Mutating a minibinder against a nuclear transport factor 2 family protein

The target is a nuclear transport factor 2 family protein from Mucilaginibacter.

Target sequence: MRKTLYLFTVVALLAACKSGTPTSGSTAAKADSVVMPYKASYSSSFAISDNSKNEQAVLQSYKDWEDGKLGNAAAYFADTIAFDFSNGARHKMARDSFVKFSQKFRDSLSSSKIDMISVVNLHATDKNEDWVSVWYKQTDTHKDGKIDSSLYNDVNHMKGGKIDYWTSLRQALKPAK

Starting binder: EDYSKYTEEDLKKMDPEDIIFLIIKALSSDPSDPATRQFIYAAIKVLRENTDDEEARDFVEFAQIFFDDN

Folding the sequences together gives this model.
């Protein structure tokens, strides 16, 4: 069983940002004459962030899941968390309840391996909000020896150095299941 | 574990903590298997309808999320 939540085709967007971001800011400013066919409802003003504490907090949450030891979750989760799963429903619960039950699920697996593919630390400059987006593969080995894998993209909203909201999209891999 | 052997009557006789444990085991095994899904559905329903235990109510919300996502 896998958990964690979702947002966008962020990898493709972020790759485009990375390839262009080191370019002079004055050059980017001069390109603002381009007419966009859409106005984003949240933000179109993202910058790559160097907030390594936010990035570390998010990555530690995956490492703790992989290690099967979720007892330090107060270090990276807010007291109350919200999340959206791939069915689009938003859920809200106390961190301690989420972690208690997540620990029980993790304990039911023989192992869970996280292969981190991409990590992007973002700042929405027009909202003054921080995000960390990750793309990873999760491979669970069950007690009966069965193995399943999925690709995930999670986008984590950061507040005060902690995750208070995230979304996750999952793509199940063959022959997982 | 053969989840098809559990009836709703069997589940109603169990302590909520034991039902929670079985739901976790079932969700962690093969939640797409029809017999397993039928068991999880019935077990969540029993917890939702037949217990006033606070941990069981919190767990029902948690378990429903993962059941629906599979």
């Amino acid at each position: 069983m896998r958990k964690t939540l979702y947002l966008f085709t962020v990898v493709a967007l972020l790759a485009a940002c990375k390839s262009g971001t080191p370019t002079s800011g004055s050059t980017a400013a001069k390109a603002d004459s381009v007419v966009m066919p859409y106005k984003a409802s949240y933000s179109s003003s993202f910058a790559i962030s160097d907030n390594s504490k936010n990035e570390q907090a998010v990555l530690q949450s995956y490492k703790d899941w992989e290690d099967g030891k979720l007892g330090n979750a107060a270090a990276y989760f807010a007291d109350t968390i919200a999340f959206d799963f791939s069915n689009g429903a938003r859920h809200k619960m106390a961190r301690d309840s989420f972690v208690k039950f997540s620990q029980k699920f993790r304990d039911s697996l023989s192992s869970s391996k996280i292969d981190m593919i991409s990590v992007v630390n973002l700042h929405a400059t027009d909202k003054n909000e921080d995000w960390v987006s990750v793309w990873y593969k999760q491979t669970d080995t069950h007690k009966d020896g069965k193995i399943d894998s999925s690709l995930y993209n999670d986008v984590n909203h950061m507040k005060g150095g902690k995750i208070d909201y995230w979304t996750s999209l999952r793509q199940a891999l063959k022959p997982a299941k | 574990e053969d989840y098809s052997k559990y009836t709703e009557e069997d589940l109603k006789k169990m302590d909520p903590e034991d039902i929670i444990f079985l739901i976790i085991k079932a969700l962690s095994s093969d939640p797409s298997d029809p017999a397993t899904r039928q068991f999880i559905y019935a077990a969540i329903k029993v917890l939702r309808e037949n217990t006033d235990d606070e941990e069981a109510r919190d767990f029902v919300e948690f378990a429903q999320i993962f059941f629906d996502d599979n």

Every structure and outcome here is a computer prediction, with no experimental confirmation.

The first trial is S28A/N50K/I65M. Binder Ser28, in helix 2, hydrogen-bonds to target Ser108 and, through its backbone, His142. Ile65, in helix 4, rests on target Phe83, Phe85 and His91, while Asn50 has no steady partner. Set against the starting design, the variant is predicted to bind better and becomes the baseline. The pose shifts: Ala28 keeps the backbone bond and meets target Phe105, Met65 trades His91 for Phe98, and Lys50 stays free. Flexible methionine may suit this aromatic cluster, though no mutation can be credited alone.

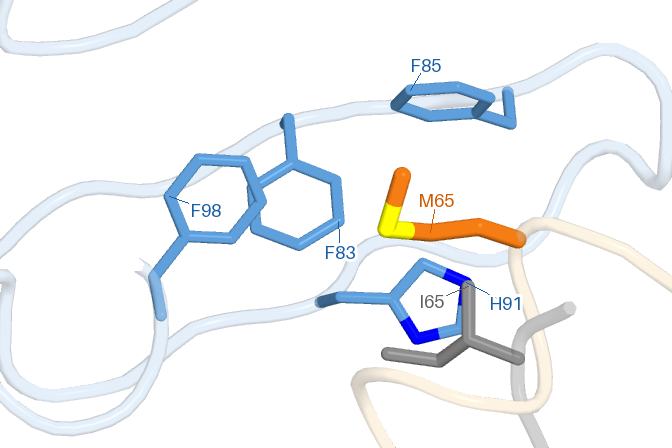
I65M beside target Phe83, Phe85, His91 and Phe98, with the old side chain gray, the new one orange and target residues blue. Dashes in these pictures mark polar contacts in a single prediction; the text follows the consensus of the predictions, so the two can differ.

Next comes E61Q, at a helix 4 glutamate that lies against target His91 and hydrogen-bonds to it. Predicted affinity increases greatly, and the mutation is kept. Gln61 bonds to His91 through its own backbone and also to the backbone of target Lys92. An amide can donate hydrogen bonds where a carboxylate cannot, which probably suits this strand.

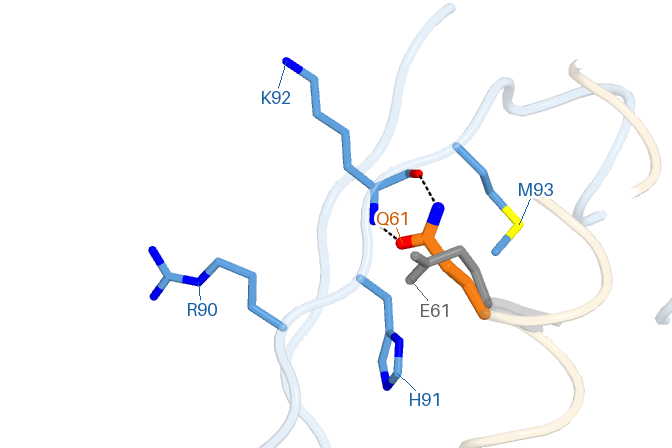
E61Q beside target His91 and Lys92.

S32R changes a binder loop residue with no lasting target contact. The variant ranks about level with the baseline for predicted binding and is not kept. Arg32 finds no steady partner either, which likely explains the indifference.

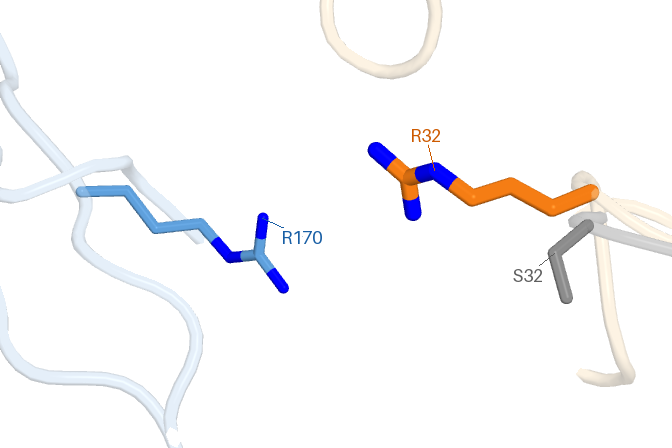
S32R with target Arg170.

I20V/I24F/L27I alters helix 2, where Ile20 touches target Phe101, Ile24 touches Phe101, Lys104 and Phe105, and Leu27 touches Phe105. The variant is predicted to bind far more loosely and is dropped. No reliable complex emerges, so its contacts are unknown. All three replacements are hydrophobic, which suggests that shape matters here too.

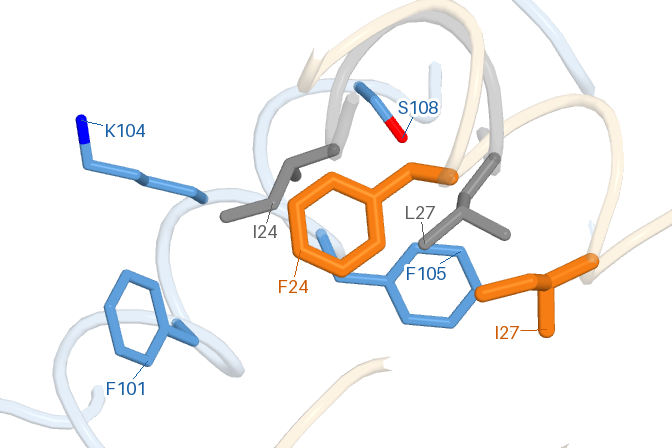
I24F/L27I beside target Phe101, Lys104 and Phe105.

D69R reverses a charge in the binder's tail, at a residue with no steady contact in the baseline. The mutant should bind much less avidly, according to the prediction, and is discarded. Arg69 gains no stable partner, but the binder shifts, and its Glu17, Ile20 and Phe21 lose target Lys100, Phe101 and Lys104 respectively. Local contacts do not explain the shift.

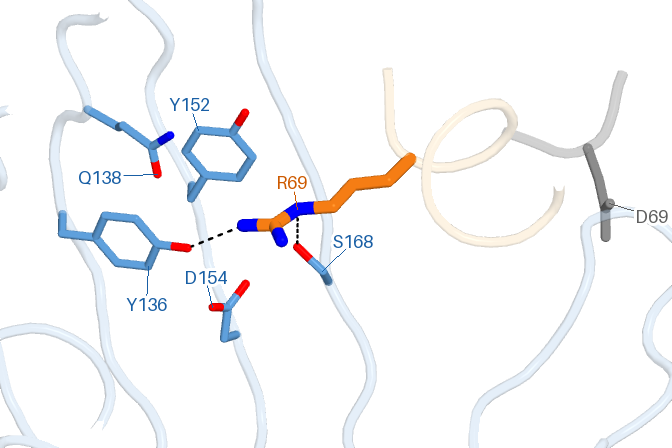
D69R, with the old binder laid onto the new pose, and target Tyr136, Tyr152 and Asp154.

In E17K/I24M/L27K, the binder's Glu17 starts in a salt bridge with target Lys100, Ile24 lies on Phe101, Lys104 and Phe105, and Leu27 lies on Phe105. The modelled variant engages the target far less strongly, so the baseline stands. Its placement is too uncertain to read. Plausibly Lys17 is repelled by Lys100, and Lys27 puts a charge on a hydrophobic patch.

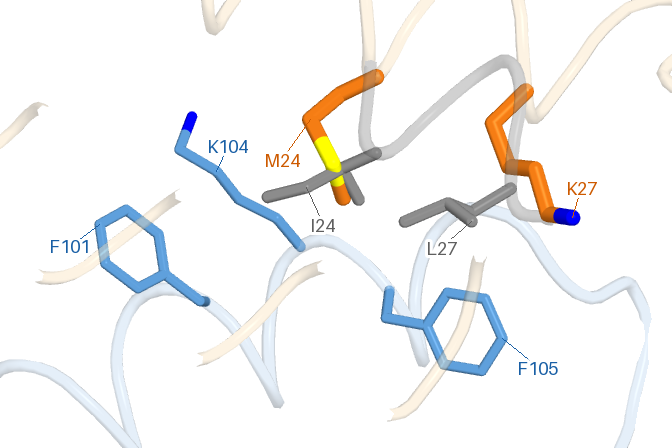
I24M/L27K beside target Phe101, Lys104 and Phe105.

The next trial is F21L/L27Y/Q61F. Binder Phe21 leans on target Lys100 and Lys104, Leu27 on Phe105, and Gln61 bonds to His91 and Lys92. Predicted binding is far inferior to the baseline's, and the variant is rejected. In a shifted pose, Leu21 only grazes Lys104, Tyr27 stays on Phe105, and Phe61 spreads across target Phe83, Phe85 and Ala89 through His91. That added packing may not repay the lost hydrogen bonds, or helix 2's loss of Lys100 and Phe101.

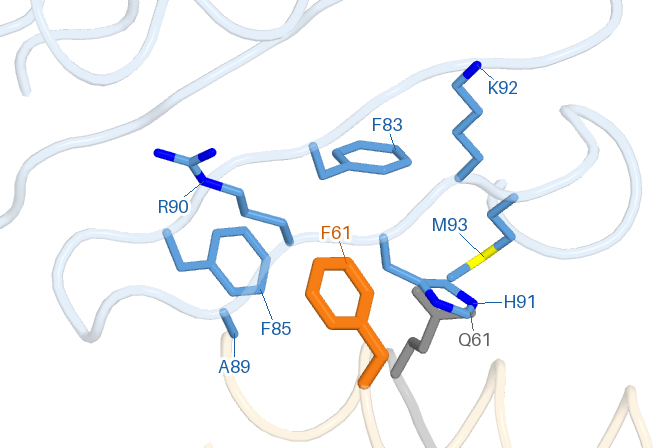
Q61F beside target Phe83, Phe85, His91 and Lys92.

F21D/K25L/Q64R again replaces binder Phe21, which lies along target Lys100 and Lys104. Lys25 brushes target Ser108, and Gln64 touches His91 and makes a backbone hydrogen bond to Asn87. Predicted affinity increases, and this becomes the baseline. Asp21 forms a salt bridge with Lys104, which binder Glu17 now also reaches. Arg64 lies on target Phe85, and Leu25 remains marginal. Better charge pairing is a likely contributor, although the mutations are not separated.

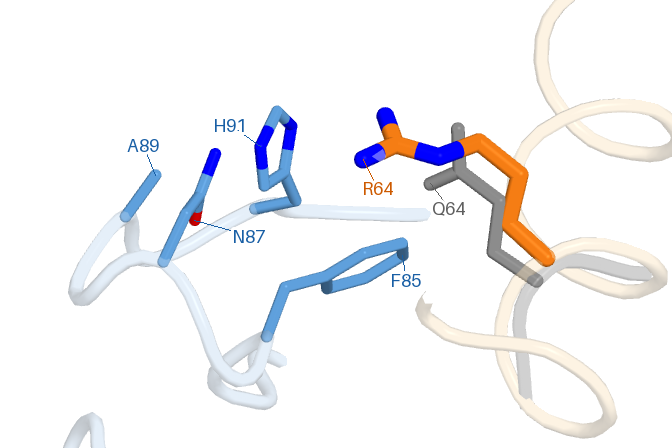
Q64R beside target Phe85, Asn87 and His91.

R48Q/D69R/N70Q changes a helix 3 residue and the end of the tail, none in steady contact with the target. The variant ranks far below the baseline for predicted binding and is set aside. Gln48 remains free, Arg69 skims target Tyr6 and Ser86, and Gln70 skims Tyr6 and Arg170. Binder Asp58 loses its bond to the backbone of target Ala94. The contacts explain little, but D69R was also costly alone, making it the chief suspect.

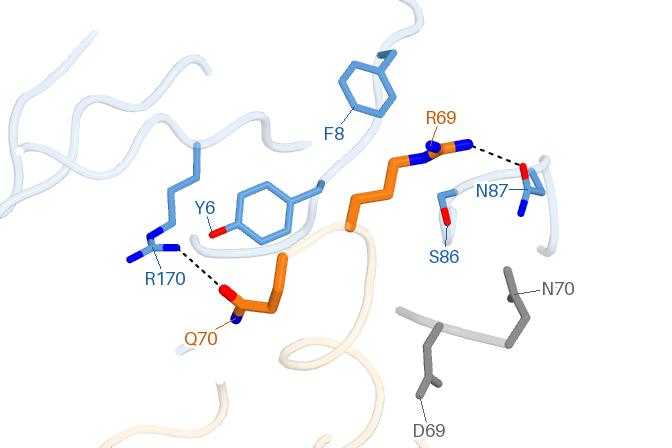
D69R/N70Q, with the old binder laid onto the new pose, and target Tyr6, Ser86 and Arg170.

In E17D/L25V/E55Q, binder Glu17 begins paired with target Lys100 and Lys104, and Leu25 just reaches Ser108. Glu55, in helix 4, pairs with Lys100 and rests on Phe101. The variant is expected to bind more loosely and is not carried forward. Asp17 scarcely reaches Lys100, Val25 has no steady contact, and Gln55 keeps Phe101 but offers Lys100 a neutral hydrogen bond. Shortening one acid and neutralizing another probably weakens the attraction to the lysines.

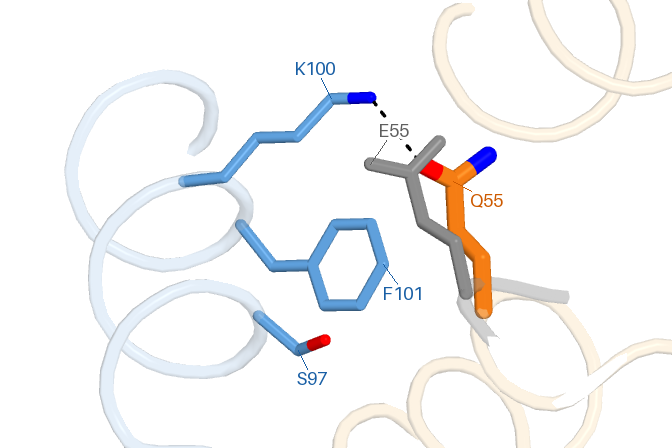
E55Q beside target Lys100 and Phe101.

E55Q/D58L/R64E lies wholly in helix 4. Glu55 engages target Lys100 and Phe101, and Arg64 covers Phe85. Asp58 touches target Met93 and hydrogen-bonds to Ser97 and the Ala94 backbone. The mutant is predicted to bind much less avidly and is dropped. All three new residues make only glancing contacts. Leucine's side chain cannot hydrogen-bond and glutamine cannot form a salt bridge, so lost polar anchoring is a likely cause.

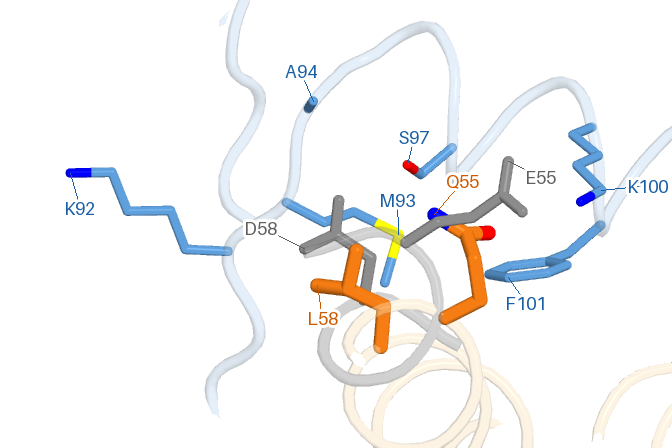
E55Q/D58L beside target Ala94, Ser97 and Lys100.

M65R replaces the binder methionine nestled among target Phe83, Phe85 and Phe98. In the model, the variant engages the target far less strongly, and Met65 stays. Arg65 retains only Phe85, while binder Leu27 loses target Phe105 and Asp58 loses Ala94. This single mutation suggests that the aromatic cluster tolerates a charge poorly.

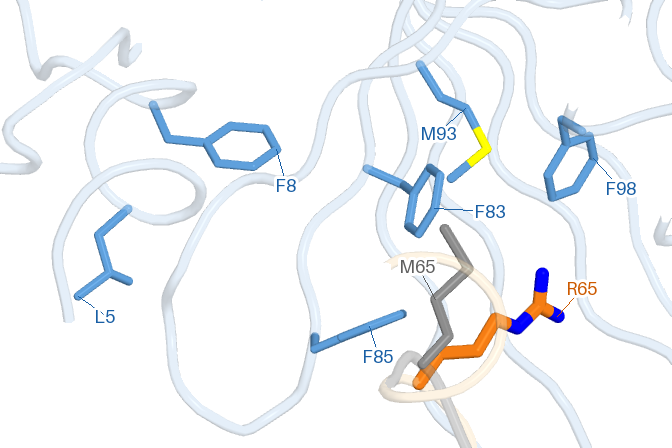
M65R beside target Phe83, Phe85 and Phe98.

K45R swaps a helix 3 lysine that has no steady target contact. Predicted binding is about the same as the baseline's, and the mutation is not adopted. Arg45 also stays clear of the target, so little change makes sense.

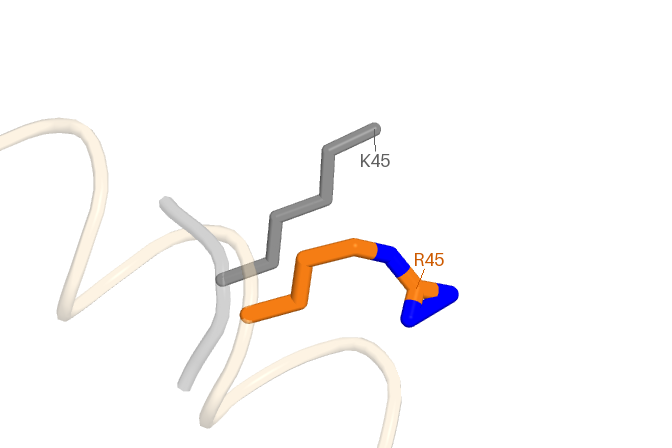
K45R, with no target residue near enough to draw.

Now consider F62H/M65I/D68Y. Binder Phe62 sits against target Met93, Phe98, Phe101 and Ser102, and Met65 against Phe83, Phe85 and Phe98. Asp68, in the tail, touches target Phe85 and hydrogen-bonds to Ser86. Predicted affinity falls sharply, and the variant is rejected. No trustworthy arrangement appears. Since the starting design accommodated Ile65, the more polar His62 or the loss of Asp68's bonds may matter more.

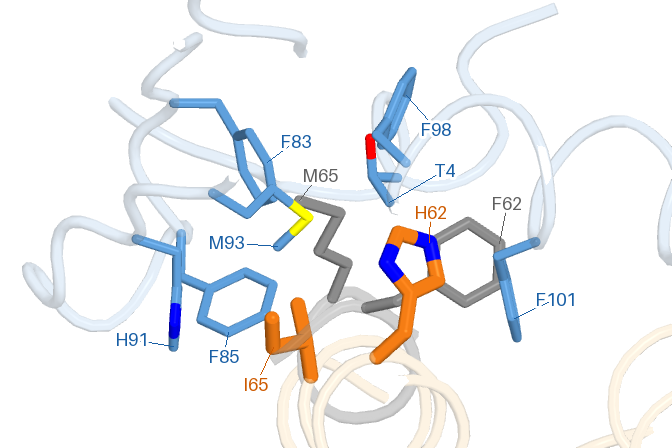
F62H/M65I beside target Phe85, Met93, Phe98 and Phe101.

E17K/E55R/D58E alters three binder acids. Glu17 pairs with target Lys100 and Lys104, Glu55 pairs with Lys100, and Asp58 bonds to Ala94 and Ser97. The variant ranks far lower for predicted binding, and the baseline stands. Lys17 has no steady contact, and Arg55 sits near the like charge of Lys104. Glu58 keeps Ser97 and gains a salt bridge to Lys100, which apparently cannot offset the two charge reversals.

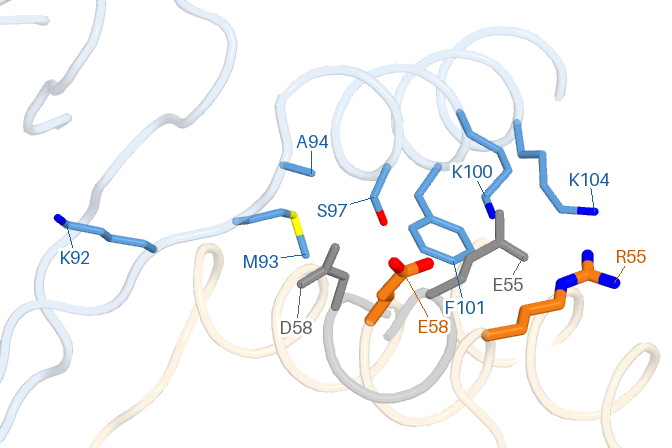
E55R/D58E beside target Ser97, Lys100 and Lys104.

The best design overall carries F21D/K25L/S28A/N50K/E61Q/Q64R/I65M. It is predicted to bind far better than the start, with a confidently modelled interface.

Final binder: EDYSKYTEEDLKKMDPEDIIDLIILALASDPSDPATRQFIYAAIKVLREKTDDEEARDFVQFARMFFDDN

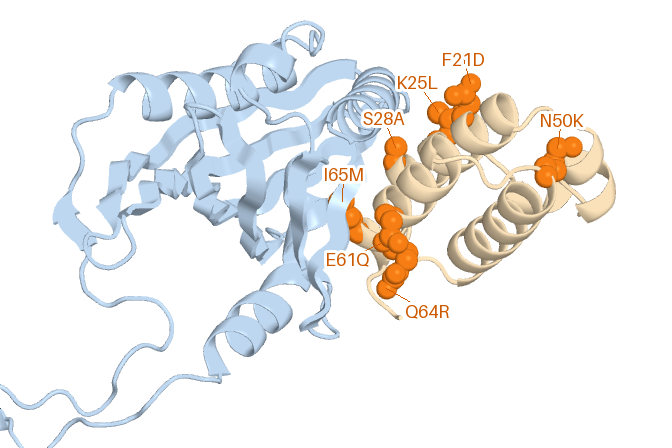
The final complex, with the target pale blue, the binder pale orange and the mutated side chains as orange spheres.

The predictions favor a hydrophobic center flanked by polar anchors. Binder Ile20, Ile24, Leu27, Ala28, Phe59 and Phe66 cover target Phe101 and Phe105, while Phe62 and Met65 fill the patch formed by Phe83, Phe85, Met93 and Phe98. Target Lys100 and Lys104 appear to want acids within reach, supplied by binder Glu17, Asp21 and Glu55. Binder Asp58 and Asp68 provide hydrogen bonds to target Ala94, Ser97 and Ser86. The clearest single gain comes from glutamine at binder position 61, beside target His91.

The predictions disfavor arginine at binder positions 65 and 69. Combined mutations also caution, less directly, against reshaping the hydrophobic face of helix 2, removing the hydrogen-bonding side chains, or placing positive charge opposite the target's lysines.